The target is the regulatory protein ArsR from Bacteroidota.

Target sequence: MRNTKVGINPEKLEAASELLRALAHPLRLQIIDFIDQSDAINVNKIYNTLKLEQSITSQHLRVLRTTDLVSTERDGKFIHYRVDYDKIDQTVKAIRNFLKK

Starting binder sequence: SRFKRFLERFYSLARRESGGLSEEEIRYLGAIIAAAMSGNREALEELLSSGSEDLSEEELEIARSFLASFAED

Structure prediction before any mutation:
């Protein structure tokens, strides 16, 4: 039995959908914008500066990390977050190239 | 910066009166993005020309406007 797949790779469709869910959220946009303005920042600094609850902040950071919008690095006892600019640049470039024709 | 311009597109969506993207809008835009990243021009052109039967005309216009913002510059 042949499976005919026309158009869209299911794995890429799921990844693109998760990217949209992660970023079309005002609080997550606020968080990632703040991370961008910082030089590798831990979760305590994020929620204290933005006046957010720790549990809410951690949940949003997990969404941003699992969608590859941020990456983490261990710095001793703490986890630091930074924006994954290469992944974002790849996405923007791909969309722009097709829309320009 | 490139990142700030990227985020601004999403800020516009997140600030809409309707409160963001519906699941149907996410699937349509996701398919377009996935087609673009896969280099599948046939799928992309079909999606752009046919739209989505699951979306209202208003939702389609929002999706098209969001995508068009990437072509500027």
């Amino acid at each position: 039995m042949r499976n005919t797949k026309v158009g869209i790779n299911p794995e890429k469709l799921e990844a693109a959908s998760e990217l949209l869910r992660a970023l079309a959220h005002p609080l997550r946009l606020q968080i990632i914008d703040f991370i961008d303005q910082s030089d590798a920042i831990n979760v305590n600094k994020i929620y204290n500066t933005l006046k957010l609850e720790q549990s809410i902040t951690s949940q949003h950071l997990r969404v941003l990390r699992t969608t590859d919008l941020v990456s983490t690095e261990r710095d001793g006892k703490f986890i630091h977050y930074r924006v994954d600019y290469d992944k974002i640049d790849q996405t923007v470039k791909a969309i722009r190239n097709f829309l320009k024709k | 910066s490139r990142f700030k311009r990227f985020l601004e597109r999403f800020y516009s969506l997140a600030r809409r009166e309707s409160g963001g993207l519906s699941e149907e809008e996410i699937r349509y835009l996701g398919a377009i993005i996935a087609a673009a990243m896969s280099g599948n021009r046939e799928a992309l052109e079909e999606l752009l020309s046919s739209g989505s039967e699951d979306l209202s005309e208003e939702e389609l216009e929002i999706a098209r406007s969001f995508l068009a913002s990437f072509a500027e510059d």

All structures and binding outcomes here are predictions from modelled complexes, not measurements.

Trial 1 is Phe70Leu, in the binder's fourth helix, where the phenylalanine rests against target Val92 and Ile95 and makes a backbone hydrogen bond to target Arg96. The modelled interface improves, and this becomes the parent sequence. Leu70 only grazes those residues, but binder Arg2, Phe10 and Ile33 gain contacts, while Tyr11 loses its hydrogen bond to target Asp33. The smaller side chain may let the helices settle differently.

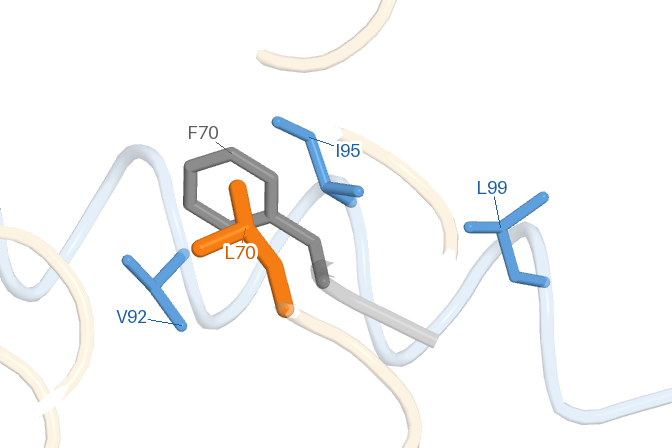
Phe70Leu near target Val92, Ile95 and Leu99, with the old side chain in gray, the new one in orange and target residues in blue. Dashes in these pictures mark polar contacts in a single prediction; only those that persist from model to model count as bonds in the text.

Trial 2 is Lys4Glu/Arg27Ala. Lys4, in the first helix, forms salt bridges with target Asp33 and Asp36, while Arg27, in the second, brushes target Leu13 and Ser17. Predicted binding is sharply reduced, and no reliable complex emerges. Placing a carboxylate beside the aspartates is the likely problem, though Arg27Ala may contribute.

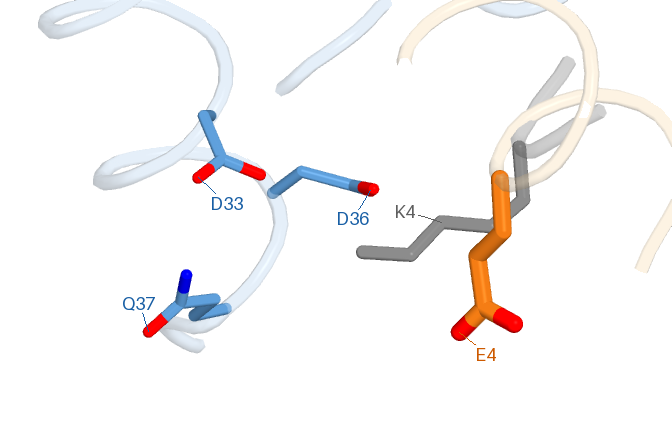
Lys4Glu with target Asp33, Asp36 and Gln37.

Trial 3 combines Phe3Tyr/Leu70Arg. Phe3 nestles among target Ile32, Asp36, Val83, Tyr85 and Ile88, and Leu70 lies lightly against target Val92, Ile95 and Arg96. The pair is predicted to bind much worse, with the binder's placement left uncertain. Either change could be responsible: one adds a hydroxyl to a largely nonpolar pocket, and the other brings positive charge toward target Arg96.

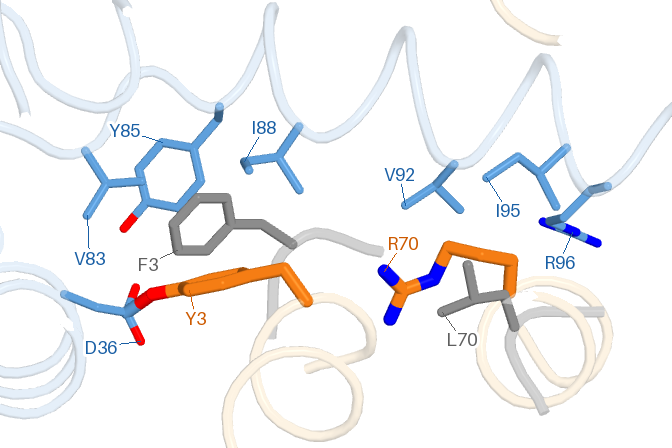
Phe3Tyr/Leu70Arg with target Asp36, Val83, Tyr85, Ile88, Val92, Ile95 and Arg96.

Trial 4, Ile26Val, shortens a second-helix residue that leans on target Ser17 and Arg21. This is predicted to diminish binding. Valine keeps the same partners, so the contacts alone don't explain the loss, though having one less carbon may loosen the fit.

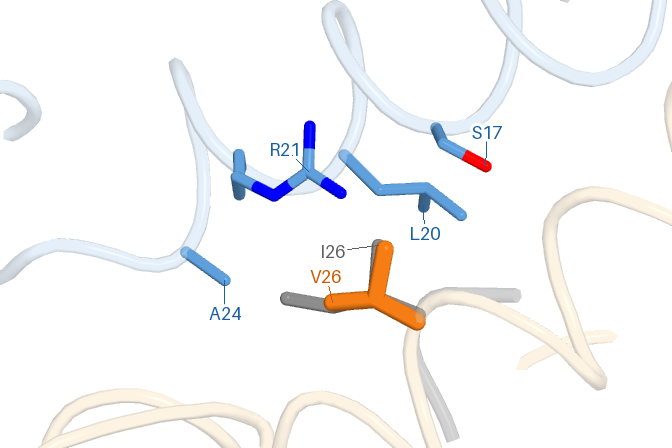
Ile26Val with target Ser17, Leu20, Arg21 and Ala24.

Trial 5 is Ala36Pro/Ala71Lys. Ala36, late in the second helix, contacts target Ala94, and Ala71, in the fourth, contacts target Arg96 and Leu99. The modelled interface deteriorates badly, leaving no dependable binding arrangement. Proline may distort the helix, and lysine may be repelled by the target's basic C-terminal end.

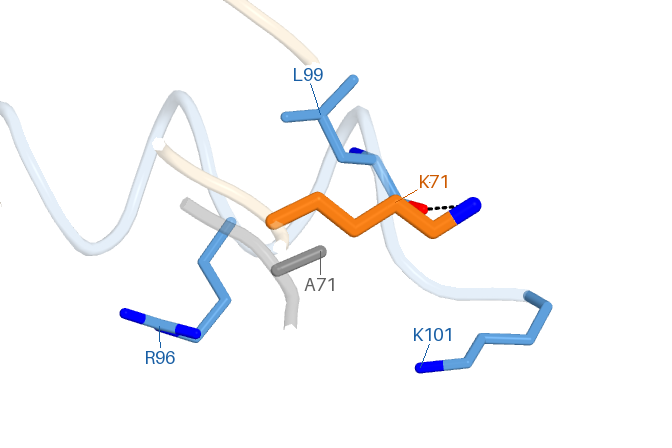
Ala71Lys with target Arg96, Leu99 and Lys101.

Trial 6 makes the single change Leu29Phe, at a second-helix position that just reaches target Leu20. It is predicted to diminish binding greatly. The ring does sit more fully against Leu20, and binder Asp73 gains a backbone hydrogen bond to target Arg96, but binder Ala43 leaves target Ile8. The extra bulk possibly disturbs how the binder's helices fit together.

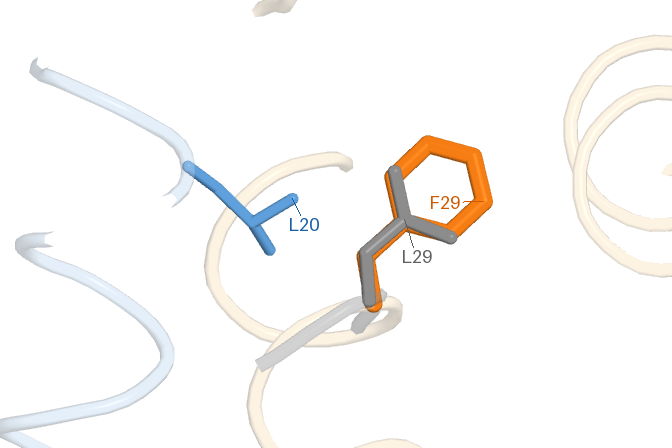
Leu29Phe beside target Leu20.

Trial 7 is Arg5Asn/Ile33Leu. Arg5, in the first helix, lies near the like-charged target Arg96, and Ile33, in the second, contacts target Ala16, Leu20 and Thr91. Predicted binding falls steeply. Asn5 has no lasting partner, Leu33 exchanges target Leu20 for Ile95, and binder Met37 loses target Gln90. Leucine's different branching may fit poorly, or Arg5 may matter in a way its contacts don't show.

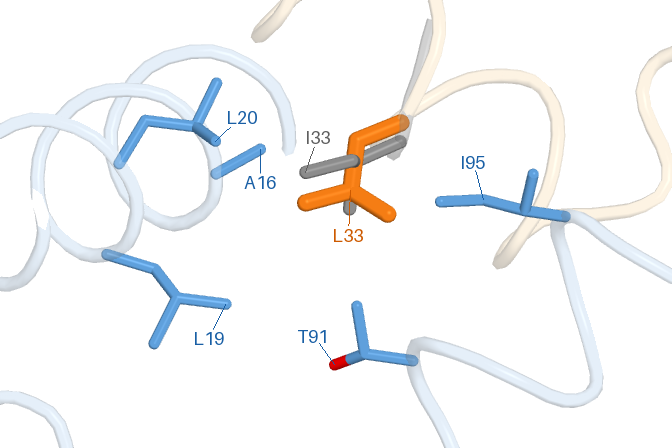
Ile33Leu with target Ala16, Leu19, Leu20, Thr91 and Ile95.

Trial 8 is Ala14Leu/Glu46Asp. Ala14, in the first helix, makes slight contact with target Leu29, as Glu46, in the third, does with target Val6. Predicted binding is improved, and both changes join the parent sequence. Leu14 lies against target Ala24 and Leu29, whereas Asp46 makes no persistent contact. Binder Glu72 also gains a backbone hydrogen bond to target Arg96, and Asp73 a salt bridge to target Lys100. Better coverage of a nonpolar patch by leucine is plausible, but neither change is tested alone.

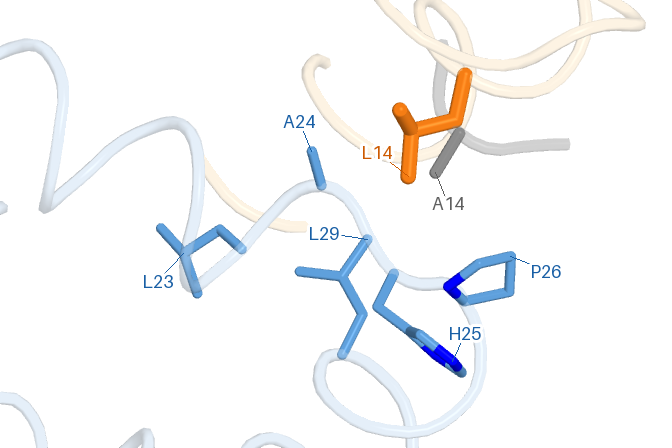
Ala14Leu with target Leu23, Ala24, His25, Pro26 and Leu29.

Trial 9 is Glu23Gln/Leu47Ile. Glu23, in the second helix, forms a salt bridge with target Arg21, and Leu47, in the third, skims target Ile8. The modelled interface deteriorates markedly. Gln23 retains only a hydrogen bond to Arg21, and Ile47 still skims Ile8. The binder shifts, losing links from its Asn40, Glu72 and Asp73 to target Gly7, Arg96 and Lys100, respectively. Neutralizing the glutamate may remove an anchor, although isoleucine could also upset the third helix.

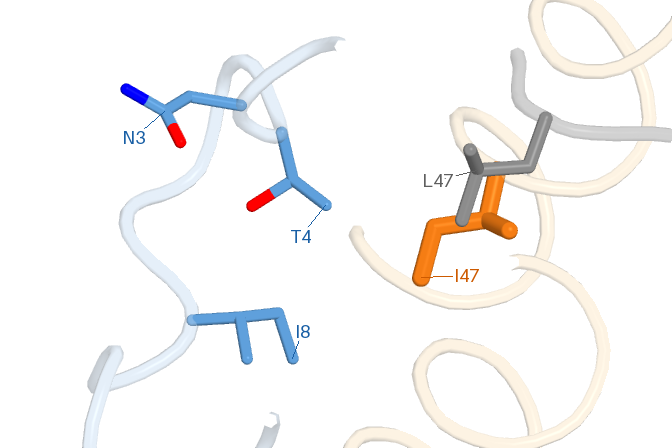
Leu47Ile with target Asn3, Thr4 and Ile8.

Trial 10 is Lys4Glu/Asp54Glu. Lys4 currently pairs with target Asp33, while Asp54 sits in a loop with no regular target partner. The variant is predicted to bind far worse, and the model cannot place it with confidence. Since Lys4Glu gives this result with different companion changes, repulsion from the target's acidic patch is the likeliest explanation.

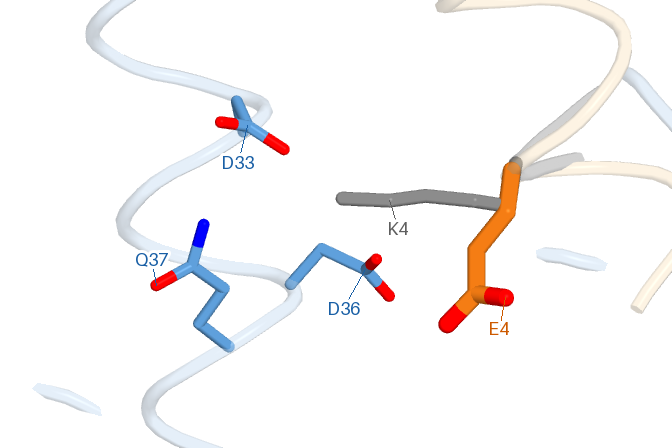
Lys4Glu near target Asp33, Asp36 and Gln37.

Trial 11 is Lys4Arg/Ile33Met, replacing the lysine paired with target Asp33 and the isoleucine touching target Ala16, Leu20 and Thr91. The combination is predicted to boost binding and becomes the parent sequence. Arg4 bridges both target Asp33 and Asp36, and Met33 reaches target Leu19 instead of Leu20. Binder Ile32, Ala36 and Met37 pick up target Ile95, Thr91 and Lys87, respectively, though some other contacts lapse. Arginine's broad charged group may span the acids better, and unbranched methionine may follow the surface better than isoleucine or leucine. Their contributions can't be separated.

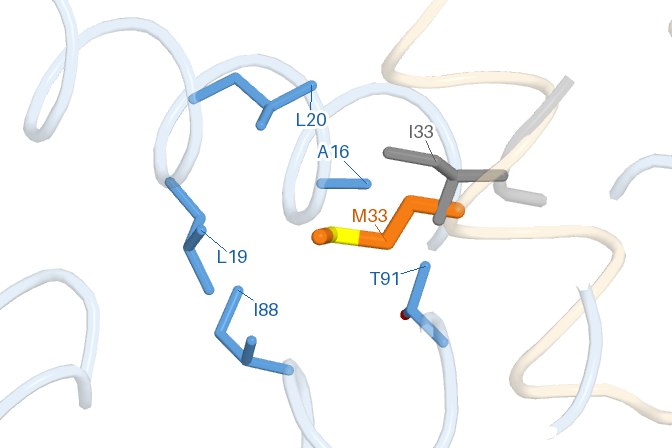
Ile33Met with target Ala16, Leu19, Leu20, Ile88 and Thr91.

Trial 12 is Phe3Gln/Ala34Phe. Phe3 occupies the pocket lined by target Ile32, Val83, Tyr85 and Ile88, and Ala34, in the second helix, touches target Lys12. Predicted binding is greatly reduced, with no trustworthy docking. Glutamine probably fills the nonpolar pocket poorly, and a ring at position 34 may cause crowding.

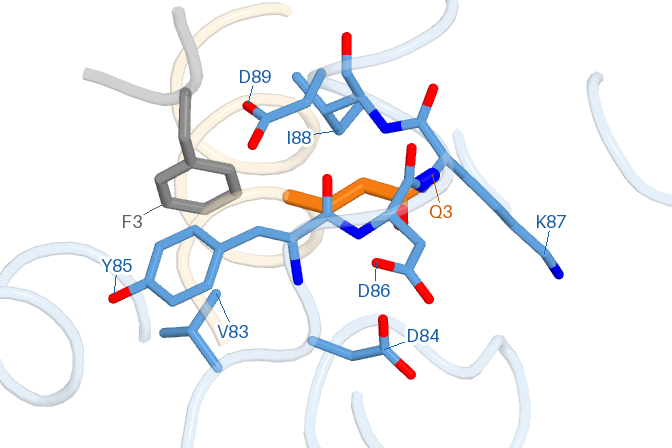
Phe3Gln, with the variant overlaid on the parent sequence's pose, near target residues Val83 through Asp89.

Trial 13, Glu23Asp/Glu25Asp, shortens two acids in the second helix. Glu23 pairs with target Arg21, while Glu25 has no consistent target contact. The modelled interface deteriorates severely. Asp23 hardly reaches Arg21, Asp25 remains unengaged, and binder Phe3 loses its backbone hydrogen bond to target Asp89. Together with Glu23Gln, this suggests that the position needs both charge and length, though aspartate's lower helix propensity could also count.

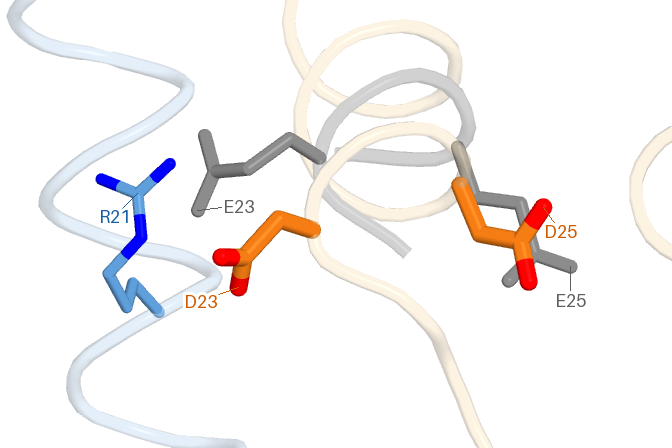
Glu23Asp/Glu25Asp with target Arg21.

Trial 14 is Arg27Asp/Glu72Ala. Arg27 lightly contacts target Leu13 and Ser17, and Glu72, in the binder's tail, has a backbone hydrogen bond to target Arg96. These changes are predicted to diminish binding substantially. Asp27 forms a new salt bridge with target Arg21, but Ala72 keeps only a faint contact with Arg96. Removing an acid near the target's basic end may outweigh the gain, or Arg27 may itself be useful.

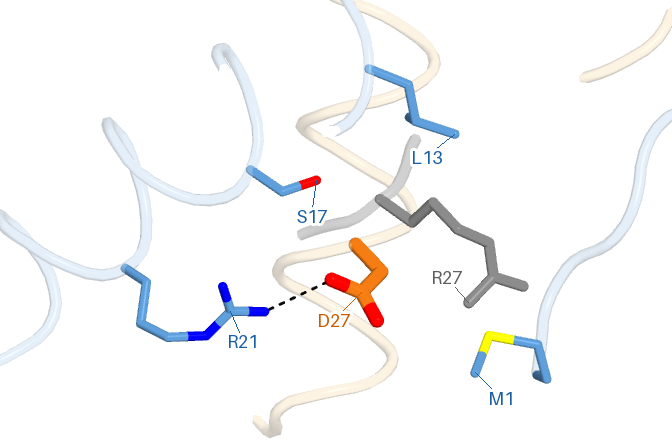
Arg27Asp with target Met1, Leu13, Ser17 and Arg21.

Trial 15 is Ser69Val, at a fourth-helix position with no stable contact to the target. The variant is predicted to bind much worse. Valine doesn't engage the target either, so direct contacts don't explain the result. An indirect effect is possible, since binder Arg2 and Phe3 lose their contacts with target Asp89 and Arg2 approaches the like-charged target Arg96.

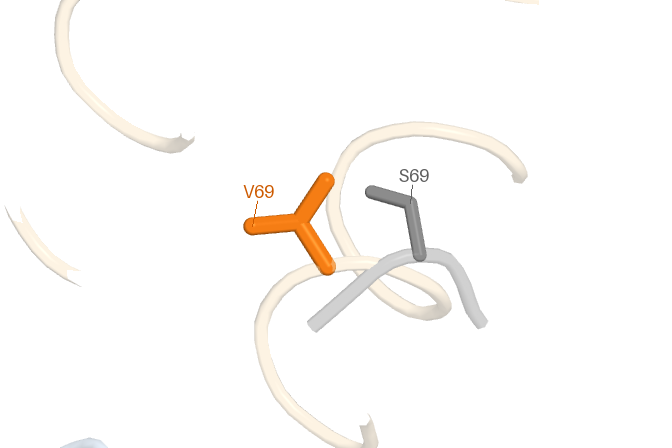
Ser69Val, with no target residue close enough to be drawn.

Trial 16 is Arg2Ala/Gly30Ala. Arg2 lies along target Asp89, Val92 and the like-charged Lys93, while Gly30, in the second helix, faintly contacts target Leu13, Ala16, Ser17 and Leu20. Predicted binding is essentially unchanged, and the parent sequence stays. Ala2 keeps only Val92, and Ala30 fits against Ala16 and Ser17. Both changes may be harmless, or their effects may cancel.

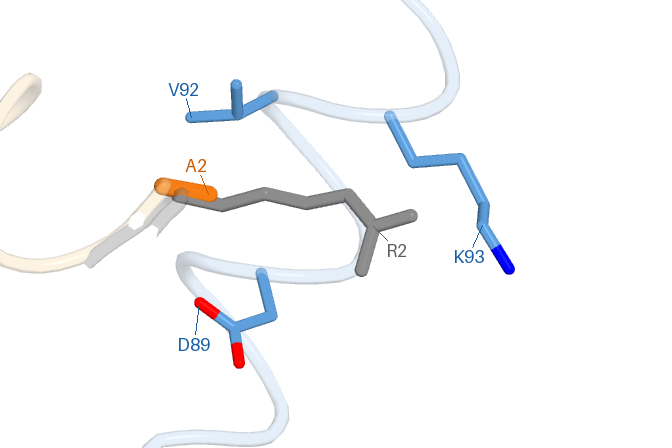
Arg2Ala with target Asp89, Val92 and Lys93.

Trial 17 is Phe6Asn/Asp73Phe. Phe6, in the first helix, sits against target Leu23, Ile88 and Val92, and the terminal Asp73 forms salt bridges with target Arg96 and Lys100. Predicted binding is drastically reduced, and the complex is no longer well defined. Each change likely mismatches its surroundings, putting an amide in a hydrophobic site and a nonpolar ring among positive charges.

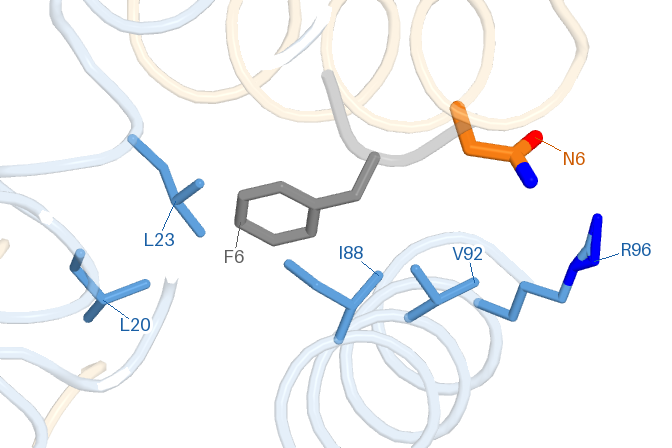
Phe6Asn with target Leu20, Leu23, Ile88, Val92 and Arg96.

Trial 18 is Arg5Ala/Leu7Val, both in the first helix. Arg5 is close to target Arg96, and Leu7 contacts target Ile32 and Asp33. The modelled interface deteriorates considerably. Ala5 has no steady partner, Val7 only brushes target Leu29 and Asp33, and binder Ala71 and Asp73 lose polar links to target Arg96. Valine is probably too short, but both variants lacking Arg5 fare poorly, so its removal may matter too.

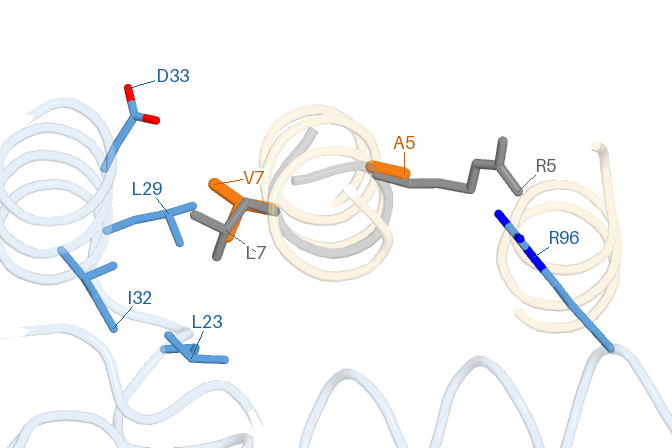
Arg5Ala/Leu7Val with target Leu23, Leu29, Ile32, Asp33 and Arg96.

The best design overall comes from trial 11 and carries Lys4Arg/Ala14Leu/Ile33Met/Glu46Asp/Phe70Leu. It is predicted to bind far better than the starting design, with a confidently modelled interface.

Final binder sequence: SRFRRFLERFYSLLRRESGGLSEEEIRYLGAIMAAAMSGNREALEDLLSSGSEDLSEEELEIARSFLASLAED

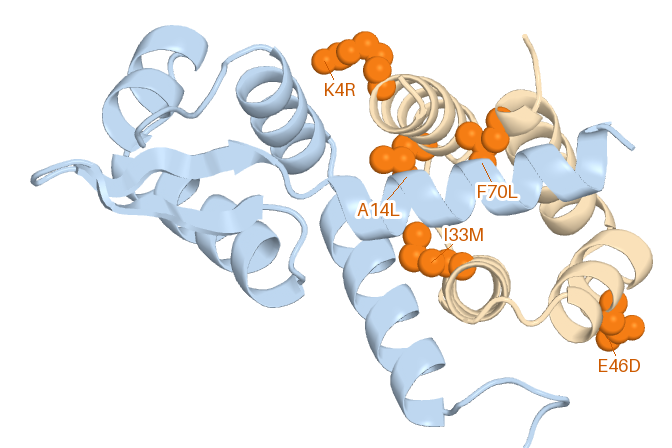
The final complex, with the target in pale blue, the binder in pale orange and side chains that differ from the start as orange spheres.

For this target, the predictions favor a hydrophobic face on the binder's first helix. Phe3, Phe6, Leu7, Phe10 and Leu14 together cover target Leu23, Ala24, Leu29, Ile32, Tyr85, Ile88 and Val92. On the second helix, they favor isoleucine over valine at position 26, and the best design has flexible Met33 against target Ala16, Leu19 and Thr91. Leucine is preferred to phenylalanine at binder positions 29 and 70.

Around that core, the predictions favor complementary charges: binder Arg4 facing target Asp33 and Asp36, a full-length Glu23 reaching target Arg21, and an acidic tail beside target Arg96 and Lys100. They argue against an acid at binder position 4, polar replacements for Phe3 or Phe6, a shorter residue at 7, proline at 36, valine at 69 and added positive charge at 70 or 71. Most of these preferences come from paired changes, so the evidence for individual residues is most direct at binder positions 26, 29, 69 and 70.